# Shaping a minibinder against translation initiation factor IF-2

The binder covers a largely helical surface of a bacterial IF-2 sequence from the Terrabacteria group, possibly a single domain of the protein. Leucine, isoleucine and tyrosine side chains lie there among acidic residues and a lysine, with a loop from the start of the chain alongside.

Target sequence: MGFADLSIADIAAEYHLPVEKVFHLCDRFKIAYKNQHTCLALEDAKAVISEILASKPKNLNDQDS

Starting binder, 84 residues: SRMRRLMRRLMKMFEARARILLIEVAIYMDNDPELKSALIRIMERVEKTGDFRGQAYDVIELIDASGKPELEPLKRRIERFLAN

Predicted structure:
Amino acid sequence: MGFADLSIADIAAEYHLPVEKVFHLCDRFKIAYKNQHTCLALEDAKAVISEILASKPKNLNDQDS
Amino acid sequence: SRMRRLMRRLMKMFEARARILLIEVAIYMDNDPELKSALIRIMERVEKTGDFRGQAYDVIELIDASGKPELEPLKRRIERFLAN
Repeated sequence: MGFADLSIADIAAEYHLPVEKVFHLCDRFKIAYKNQHTCLALEDAKAVISEILASKPKNLNDQDS
Repeated sequence: SRMRRLMRRLMKMFEARARILLIEVAIYMDNDPELKSALIRIMERVEKTGDFRGQAYDVIELIDASGKPELEPLKRRIERFLAN
């Protein structure tokens, strides 16, 4: 039933990312969308947000990676 | 799973900002089964009461007790949500 009011734009705004970055993540996870107002299912939103959180720097990025 | 069904119900109850926060809490707690169990109990109270703000203090306390520095950004987001 309806819980899918979390859009790509909502996610982008929350994390201060360009919408295009969130589109790229959707493409990587094979998540269908039409535009920034497309709402994501819970599992899809979780996957996208999890990846955003994992890519946030905790230390310097040039630690010899 | 119990968490997934609970999350689906909670997602219907709250606006986008709270939904994202609920998802972040769930993601961080998936890596710690002990914290996940405590989180489920807090979120069940949210569902029963409809009061995410009142229960958010218990989540902050849970984060503090965990001693996990990677949860500090989540704690600060909860605090900012409560300050509104």

All structures and binding outcomes here are computed by a model, and none is measured. Each variant is made from the best design so far and compared with it.

## 1. Ile20 to Gln

Q: Ile20, in the binder's second helix, packs against the target's Leu6, Asp10, Glu14 and Tyr15. What happens with glutamine there?

A: The modelled interface deteriorates sharply, leaving no reliable pose. A polar amide is probably a poor replacement for hydrocarbon against leucine and tyrosine. Ile20 stays.

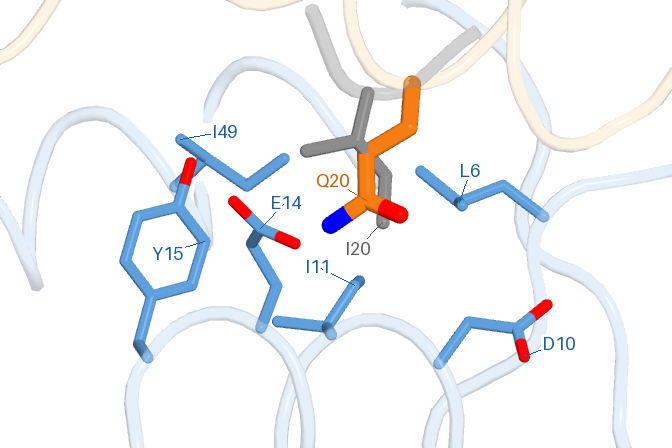
Ile20 to Gln near the target's Leu6, Asp10, Glu14 and Tyr15, with the old side chain gray, the new one orange and target residues blue. These views use one predicted model apiece and draw its polar contacts as dashes; the description keeps to bonds found in a majority of the models.

## 2. Arg8 to Leu

Q: In the binder's first helix, Arg8 only grazes the target's Leu42 and Glu43. How does leucine compare?

A: The modelled interface improves, and Leu8 is carried forward. It rests against Leu42, which likely prefers a nonpolar neighbour to a charged one.

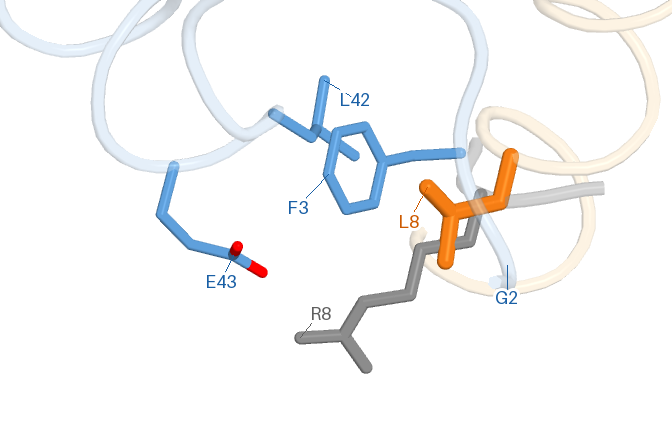
Arg8 to Leu beside the target's Leu42 and Glu43.

## 3. Leu8 to Arg, Ala16 to Gly

Q: The binder's Leu8 contacts target Leu42, and its second-helix Ala16 contacts target Asp10. What follows from arginine at 8 and glycine at 16?

A: The modelled interface deteriorates, so neither is kept. Arg8 hardly reaches Leu42 and Gly16 has no stable contact. Binder Ile20 loses Asp10, while binder Arg17 gains a salt bridge to target Glu14. Undoing the previous gain probably contributes, and glycine may weaken the helix.

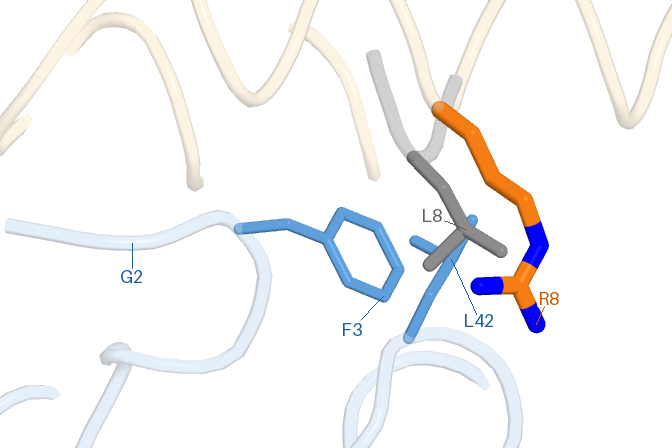
Leu8 to Arg near the target's Phe3 and Leu42.

## 4. Lys12 to Gln

Q: Lys12, in the binder's first helix, brushes the target's Gly2, Phe3 and Ala4. Does glutamine make a difference?

A: The modelled interface holds about steady, and Lys12 stays. Gln12 still brushes Phe3 and Ala4, suggesting a peripheral position. Binder Ile20 loses target Asp10 at no evident cost.

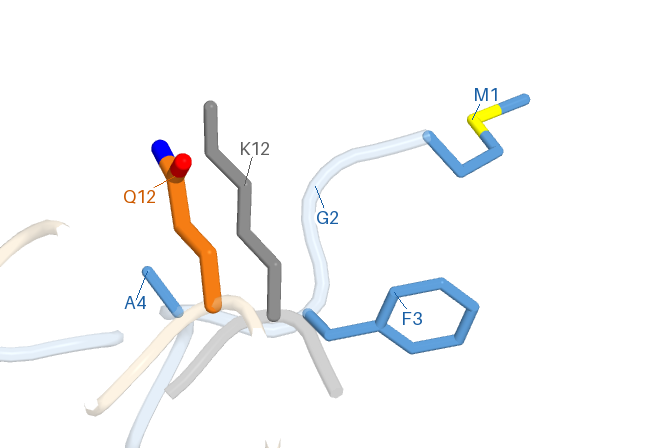
Lys12 to Gln beside the target's Gly2, Phe3 and Ala4.

## 5. Arg19 to Leu

Q: The binder's second-helix Arg19 hydrogen-bonds to the backbone of target Asp5. How does leucine fare?

A: With leucine the modelled interface deteriorates, and the substitution is dropped. Leu19 contacts target Ala4, binder Met7 gains target Leu42, and binder Ile20 trades Asp10 for Ile49. Despite the added packing, a nonpolar side chain may suit this spot by the loop's polar backbone poorly.

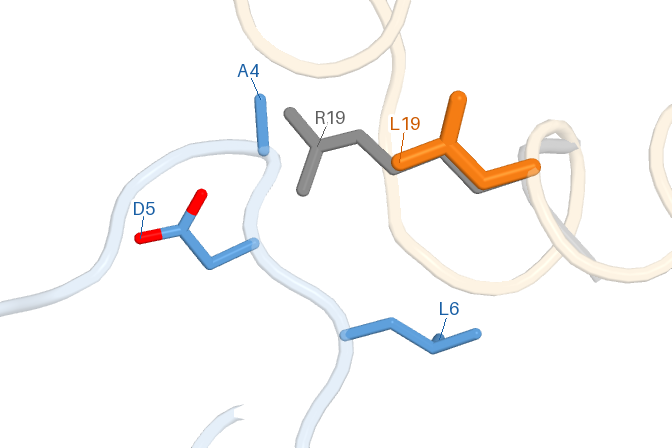
Arg19 to Leu near the target's Ala4, Asp5 and Leu6.

## 6. Met11 to Leu, Arg19 to Ala

Q: The binder's first-helix Met11 lightly touches target Ala4 and Leu42, while Arg19 bonds to the Asp5 backbone. What do leucine at 11 and alanine at 19 do?

A: Together they make the modelled interface deteriorate, and both are discarded. Leu11 settles against Ala4, Ala19 has no lasting contact, and binder Ile20 again trades Asp10 for Ile49. Lost polarity at 19 could matter, but the two effects cannot be separated.

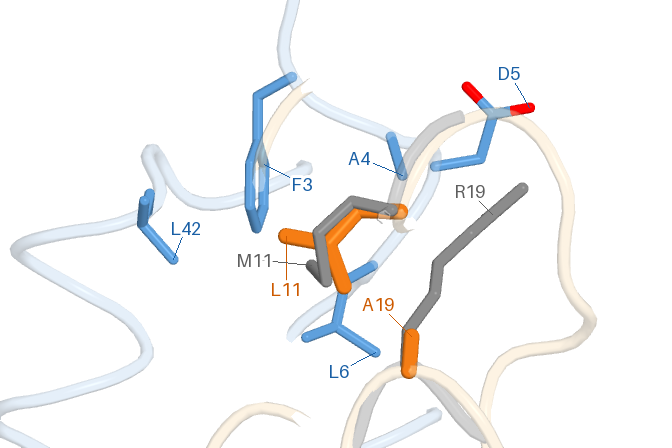
Met11 to Leu and Arg19 to Ala near the target's Ala4, Asp5 and Leu42.

## 7. Ile20 to Val, Glu24 to Lys

Q: Binder Ile20 sits against target Leu6, Asp10, Glu14 and Tyr15. A turn later, Glu24 hydrogen-bonds to Tyr15 and packs against it and Leu53. What about valine at 20 with lysine at 24?

A: The modelled interface deteriorates severely, with no dependable placement of the binder, so neither is retained. Valine fills less space, and lysine cannot accept a hydrogen bond from tyrosine. Either could be responsible.

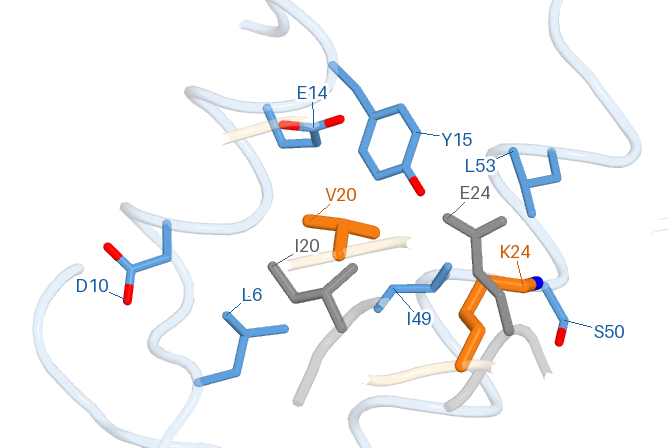
Ile20 to Val and Glu24 to Lys near the target's Leu6, Tyr15 and Leu53.

## 8. Arg4 to Lys, Leu8 to Ile

Q: On the binder's first helix, Arg4 forms a salt bridge with target Glu43, and Leu8 meets Leu42. How do lysine at 4 and isoleucine at 8 compare?

A: Little changes in the modelled interface, and the best design so far stands. Lys4 only skims Leu42 and Glu43, and Ile8 skims Leu42. Keeping position 8 nonpolar may matter more than packing it tightly.

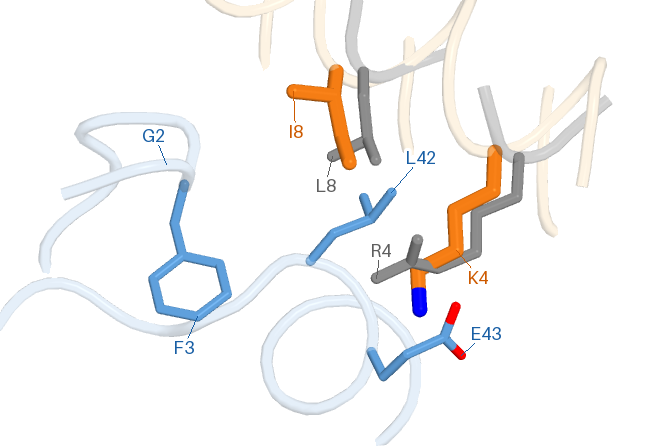
Arg4 to Lys and Leu8 to Ile beside the target's Leu42 and Glu43.

## 9. Pro73 to Gln

Q: Pro73, in the binder's fifth helix, has no regular target contact. What does glutamine bring?

A: The modelled interface is essentially unchanged, so Pro73 remains. Gln73 grazes the target's Leu53 and Lys56, probably too lightly to matter.

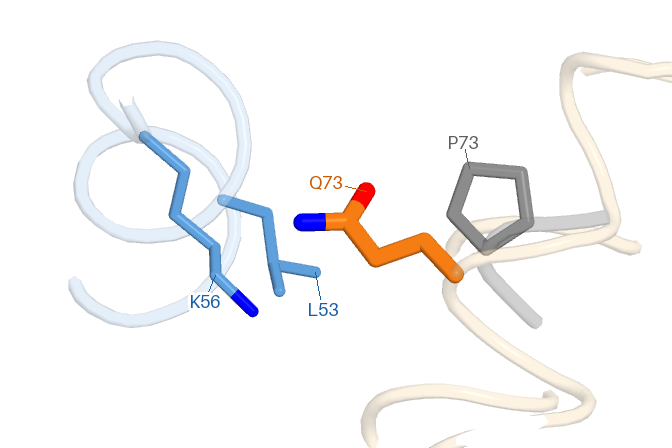
Pro73 to Gln near the target's Leu53 and Lys56.

## 10. Ile23 to Thr, Glu24 to Arg

Q: In the binder's second helix, Ile23 packs against target Leu42, Ala45, Lys46 and Ile49, while Glu24 engages Tyr15 and Leu53. What results from threonine at 23 and arginine at 24?

A: A steep deterioration of the modelled interface rules this variant out, and no trustworthy pose emerges. Threonine brings a hydroxyl into a mostly nonpolar patch, and arginine reverses the charge beside Tyr15. Both are plausible causes.

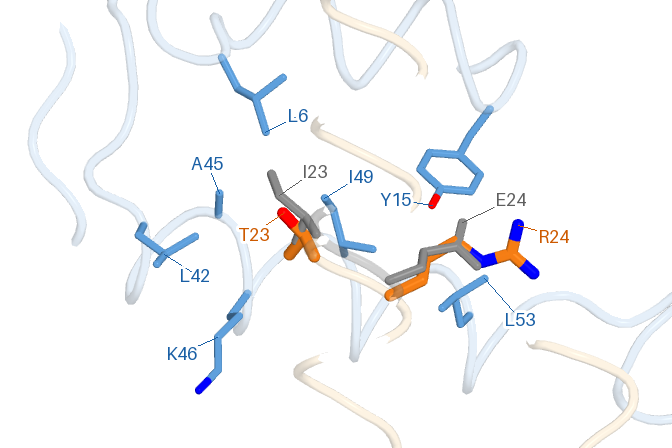
Ile23 to Thr and Glu24 to Arg near the target's Tyr15, Leu42, Lys46 and Ile49.

## 11. Arg19 to Asn

Q: Binder Arg19 still hydrogen-bonds to the backbone of target Asp5. What happens with asparagine?

A: The modelled interface improves, and Asn19 joins the best design so far. It has no steady target contact, so the hydrogen bond is dispensable. Binder Met7 gains Leu42 and Ile20 loses Asp10, but both shifts also occur with Leu19 and cannot explain the gain alone. A small polar side chain may simply fit better here.

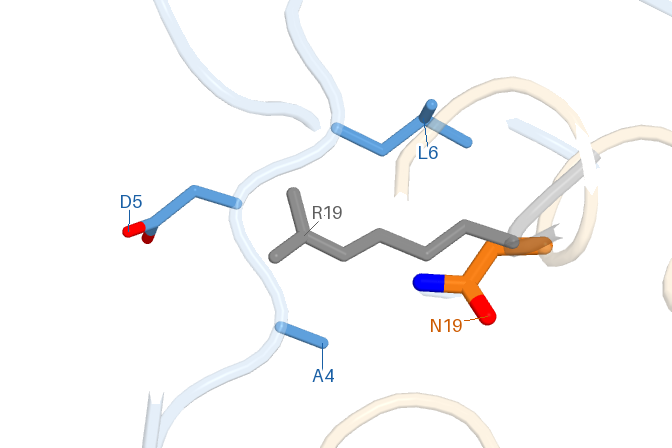
Arg19 to Asn near the target's Ala4, Asp5 and Leu6.

## 12. Met11 to Trp

Q: Binder Met11 now lies against target Ala4. What is the effect of tryptophan?

A: The modelled interface deteriorates greatly, and Met11 stays. Trp11 makes no consistent target contact. Its rigid double ring may be too bulky for the space a flexible methionine occupies.

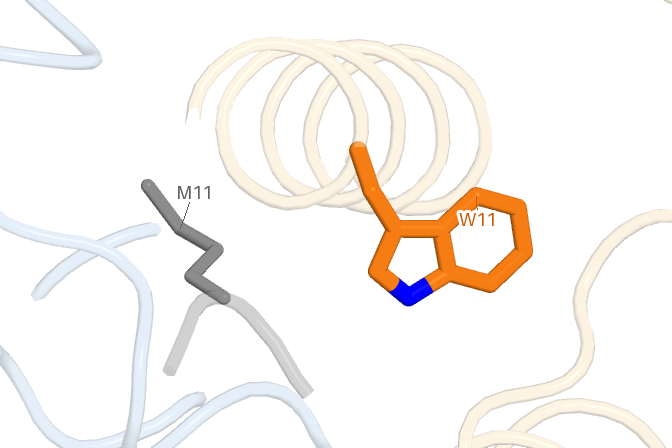
Met11 to Trp, with the old binder laid onto the new pose and no target residue close enough to draw.

## 13. Ala18 to Glu, Gln55 to Phe

Q: Neither Ala18, in the binder's second helix, nor Gln55, in its fourth, steadily touches the target. What do glutamate at 18 and phenylalanine at 55 do?

A: The modelled interface improves, and both are carried forward. Neither new residue holds a target contact, so the contacts offer no explanation. An effect on the binder's own fold is possible, but neither substitution can be credited individually.

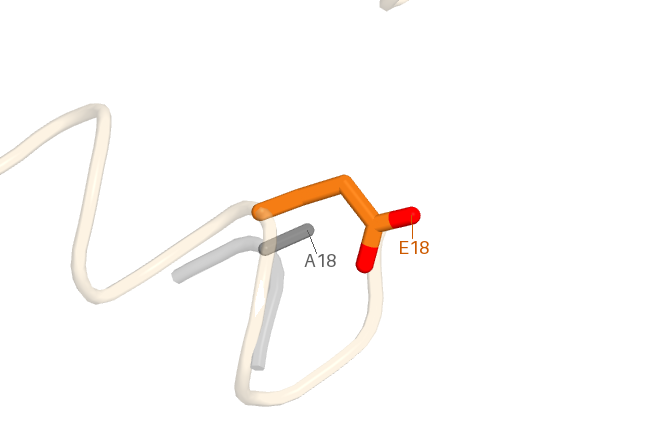
Ala18 to Glu, with no target residue close enough to draw.

## 14. Ile23 to Val

Q: Binder Ile23 nestles against target Leu42, Lys46 and Ile49. How does valine, one carbon smaller, perform?

A: The modelled interface deteriorates sharply, so Ile23 is retained. Val23 keeps only Lys46 and the pose shifts. Binder Leu8 comes off Leu42, and Glu24 no longer packs against Tyr15. Isoleucine's extra reach probably helps seat the whole binder.

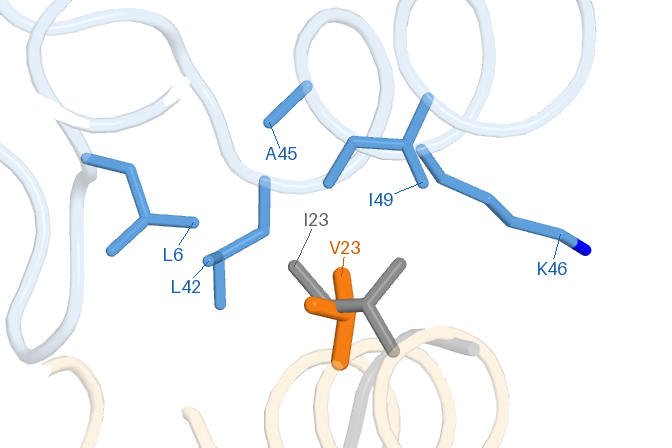
Ile23 to Val near the target's Leu42, Lys46 and Ile49.

## 15. Ala16 to Val

Q: Binder Ala16 rests on target Asp10. What does the larger valine do?

A: The modelled interface stays about level, and Ala16 remains. Val16 touches both Asp10 and target Leu6, so there appears to be room, though filling it brings no clear benefit.

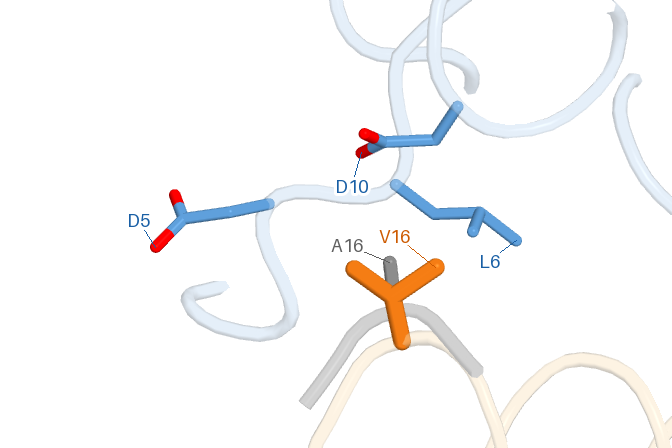
Ala16 to Val beside the target's Leu6 and Asp10.

## 16. Arg80 to Pro, Asn84 to Glu

Q: The binder's fifth-helix Arg80 just reaches target Asp64, and its terminal Asn84 has no stable contact. What comes of proline at 80 and glutamate at 84?

A: Severe deterioration leaves the modelled interface without a credible pose, and both are dropped. So slight a contact hardly explains this. Proline may disrupt the helix, although the glutamate could also contribute.

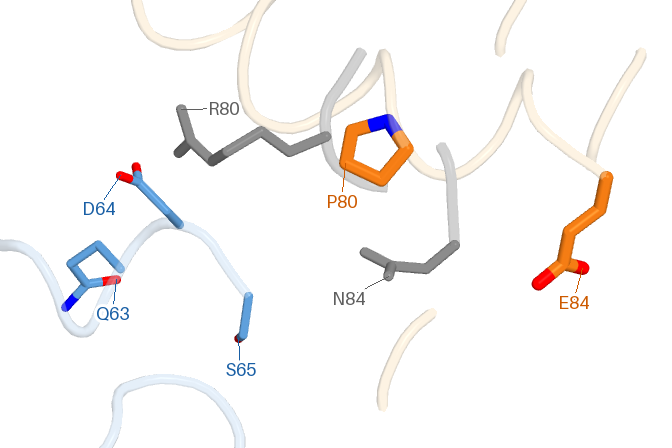
Arg80 to Pro and Asn84 to Glu, laid onto the earlier design's pose, with the target's Gln63, Asp64 and Ser65.

## 17. Arg4 to Gln

Q: Binder Arg4 packs against target Glu43 and forms a salt bridge with it. How does neutral glutamine compare?

A: The modelled interface is much the same, so Arg4 stays. Gln4 hydrogen-bonds to Glu43 and contacts Leu42, while binder Met11 loses target Ala4. A positive charge seems optional here.

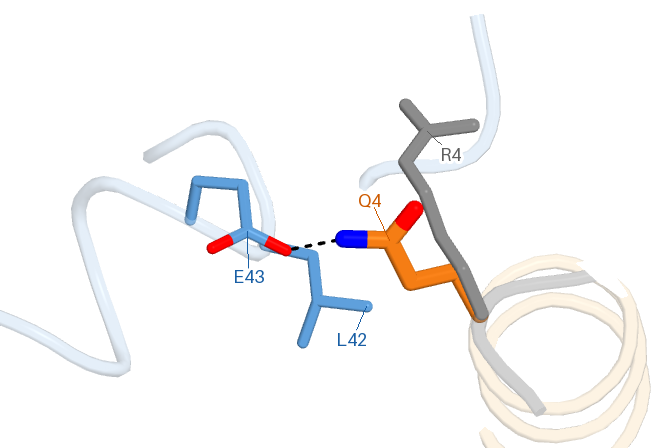
Arg4 to Gln beside the target's Leu42 and Glu43.

## What this target wants from a binder

The best design overall carries Arg8 to Leu, Ala18 to Glu, Arg19 to Asn and Gln55 to Phe. Its modelled interface improves greatly on the starting one and is predicted with confidence.

Its sequence: SRMRRLMLRLMKMFEARENILLIEVAIYMDNDPELKSALIRIMERVEKTGDFRGFAYDVIELIDASGKPELEPLKRRIERFLAN

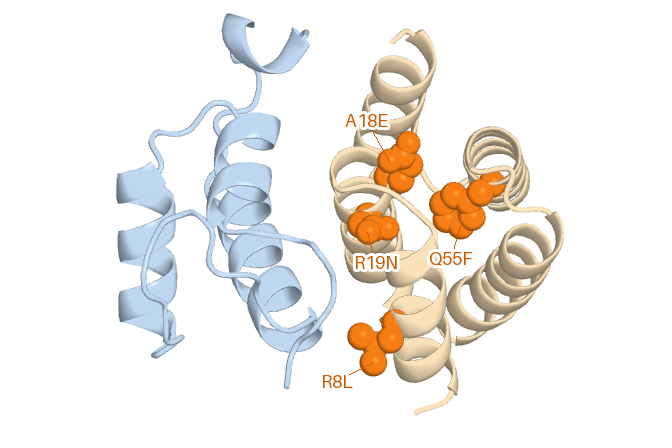
The final complex, with the target pale blue, the binder pale orange and side chains that differ from the start as orange spheres.

The predictions favor an interface centred on the binder's second helix. They want isoleucine at 20, against target Leu6, Glu14, Tyr15 and Ile49, and at 23, against Leu42, Lys46 and Ile49. Glu24, hydrogen-bonded to Tyr15, looks worth keeping, though it is never changed alone. Binder Ile27 packs on target Lys46, Ile49 and Ser50, while binder Asp30 and Arg77 form salt bridges with Lys46 and Glu14 respectively. These three positions are untested.

Around that core, the predictions favor nonpolar first-helix residues: Met7 and Leu8 on target Leu42, and Met11 on Ala4 and Leu6. Asparagine does best of the residues tried at 19, and Glu18 and Phe55 help as a pair. Binder positions 4, 12, 16 and 73 tolerate some variation.

The predictions argue against a polar residue at 20, a smaller one at 23, tryptophan at 11, arginine at 8 and leucine at 19. On the weaker evidence of paired substitutions, they also discourage a positive charge at 24 and proline at 80.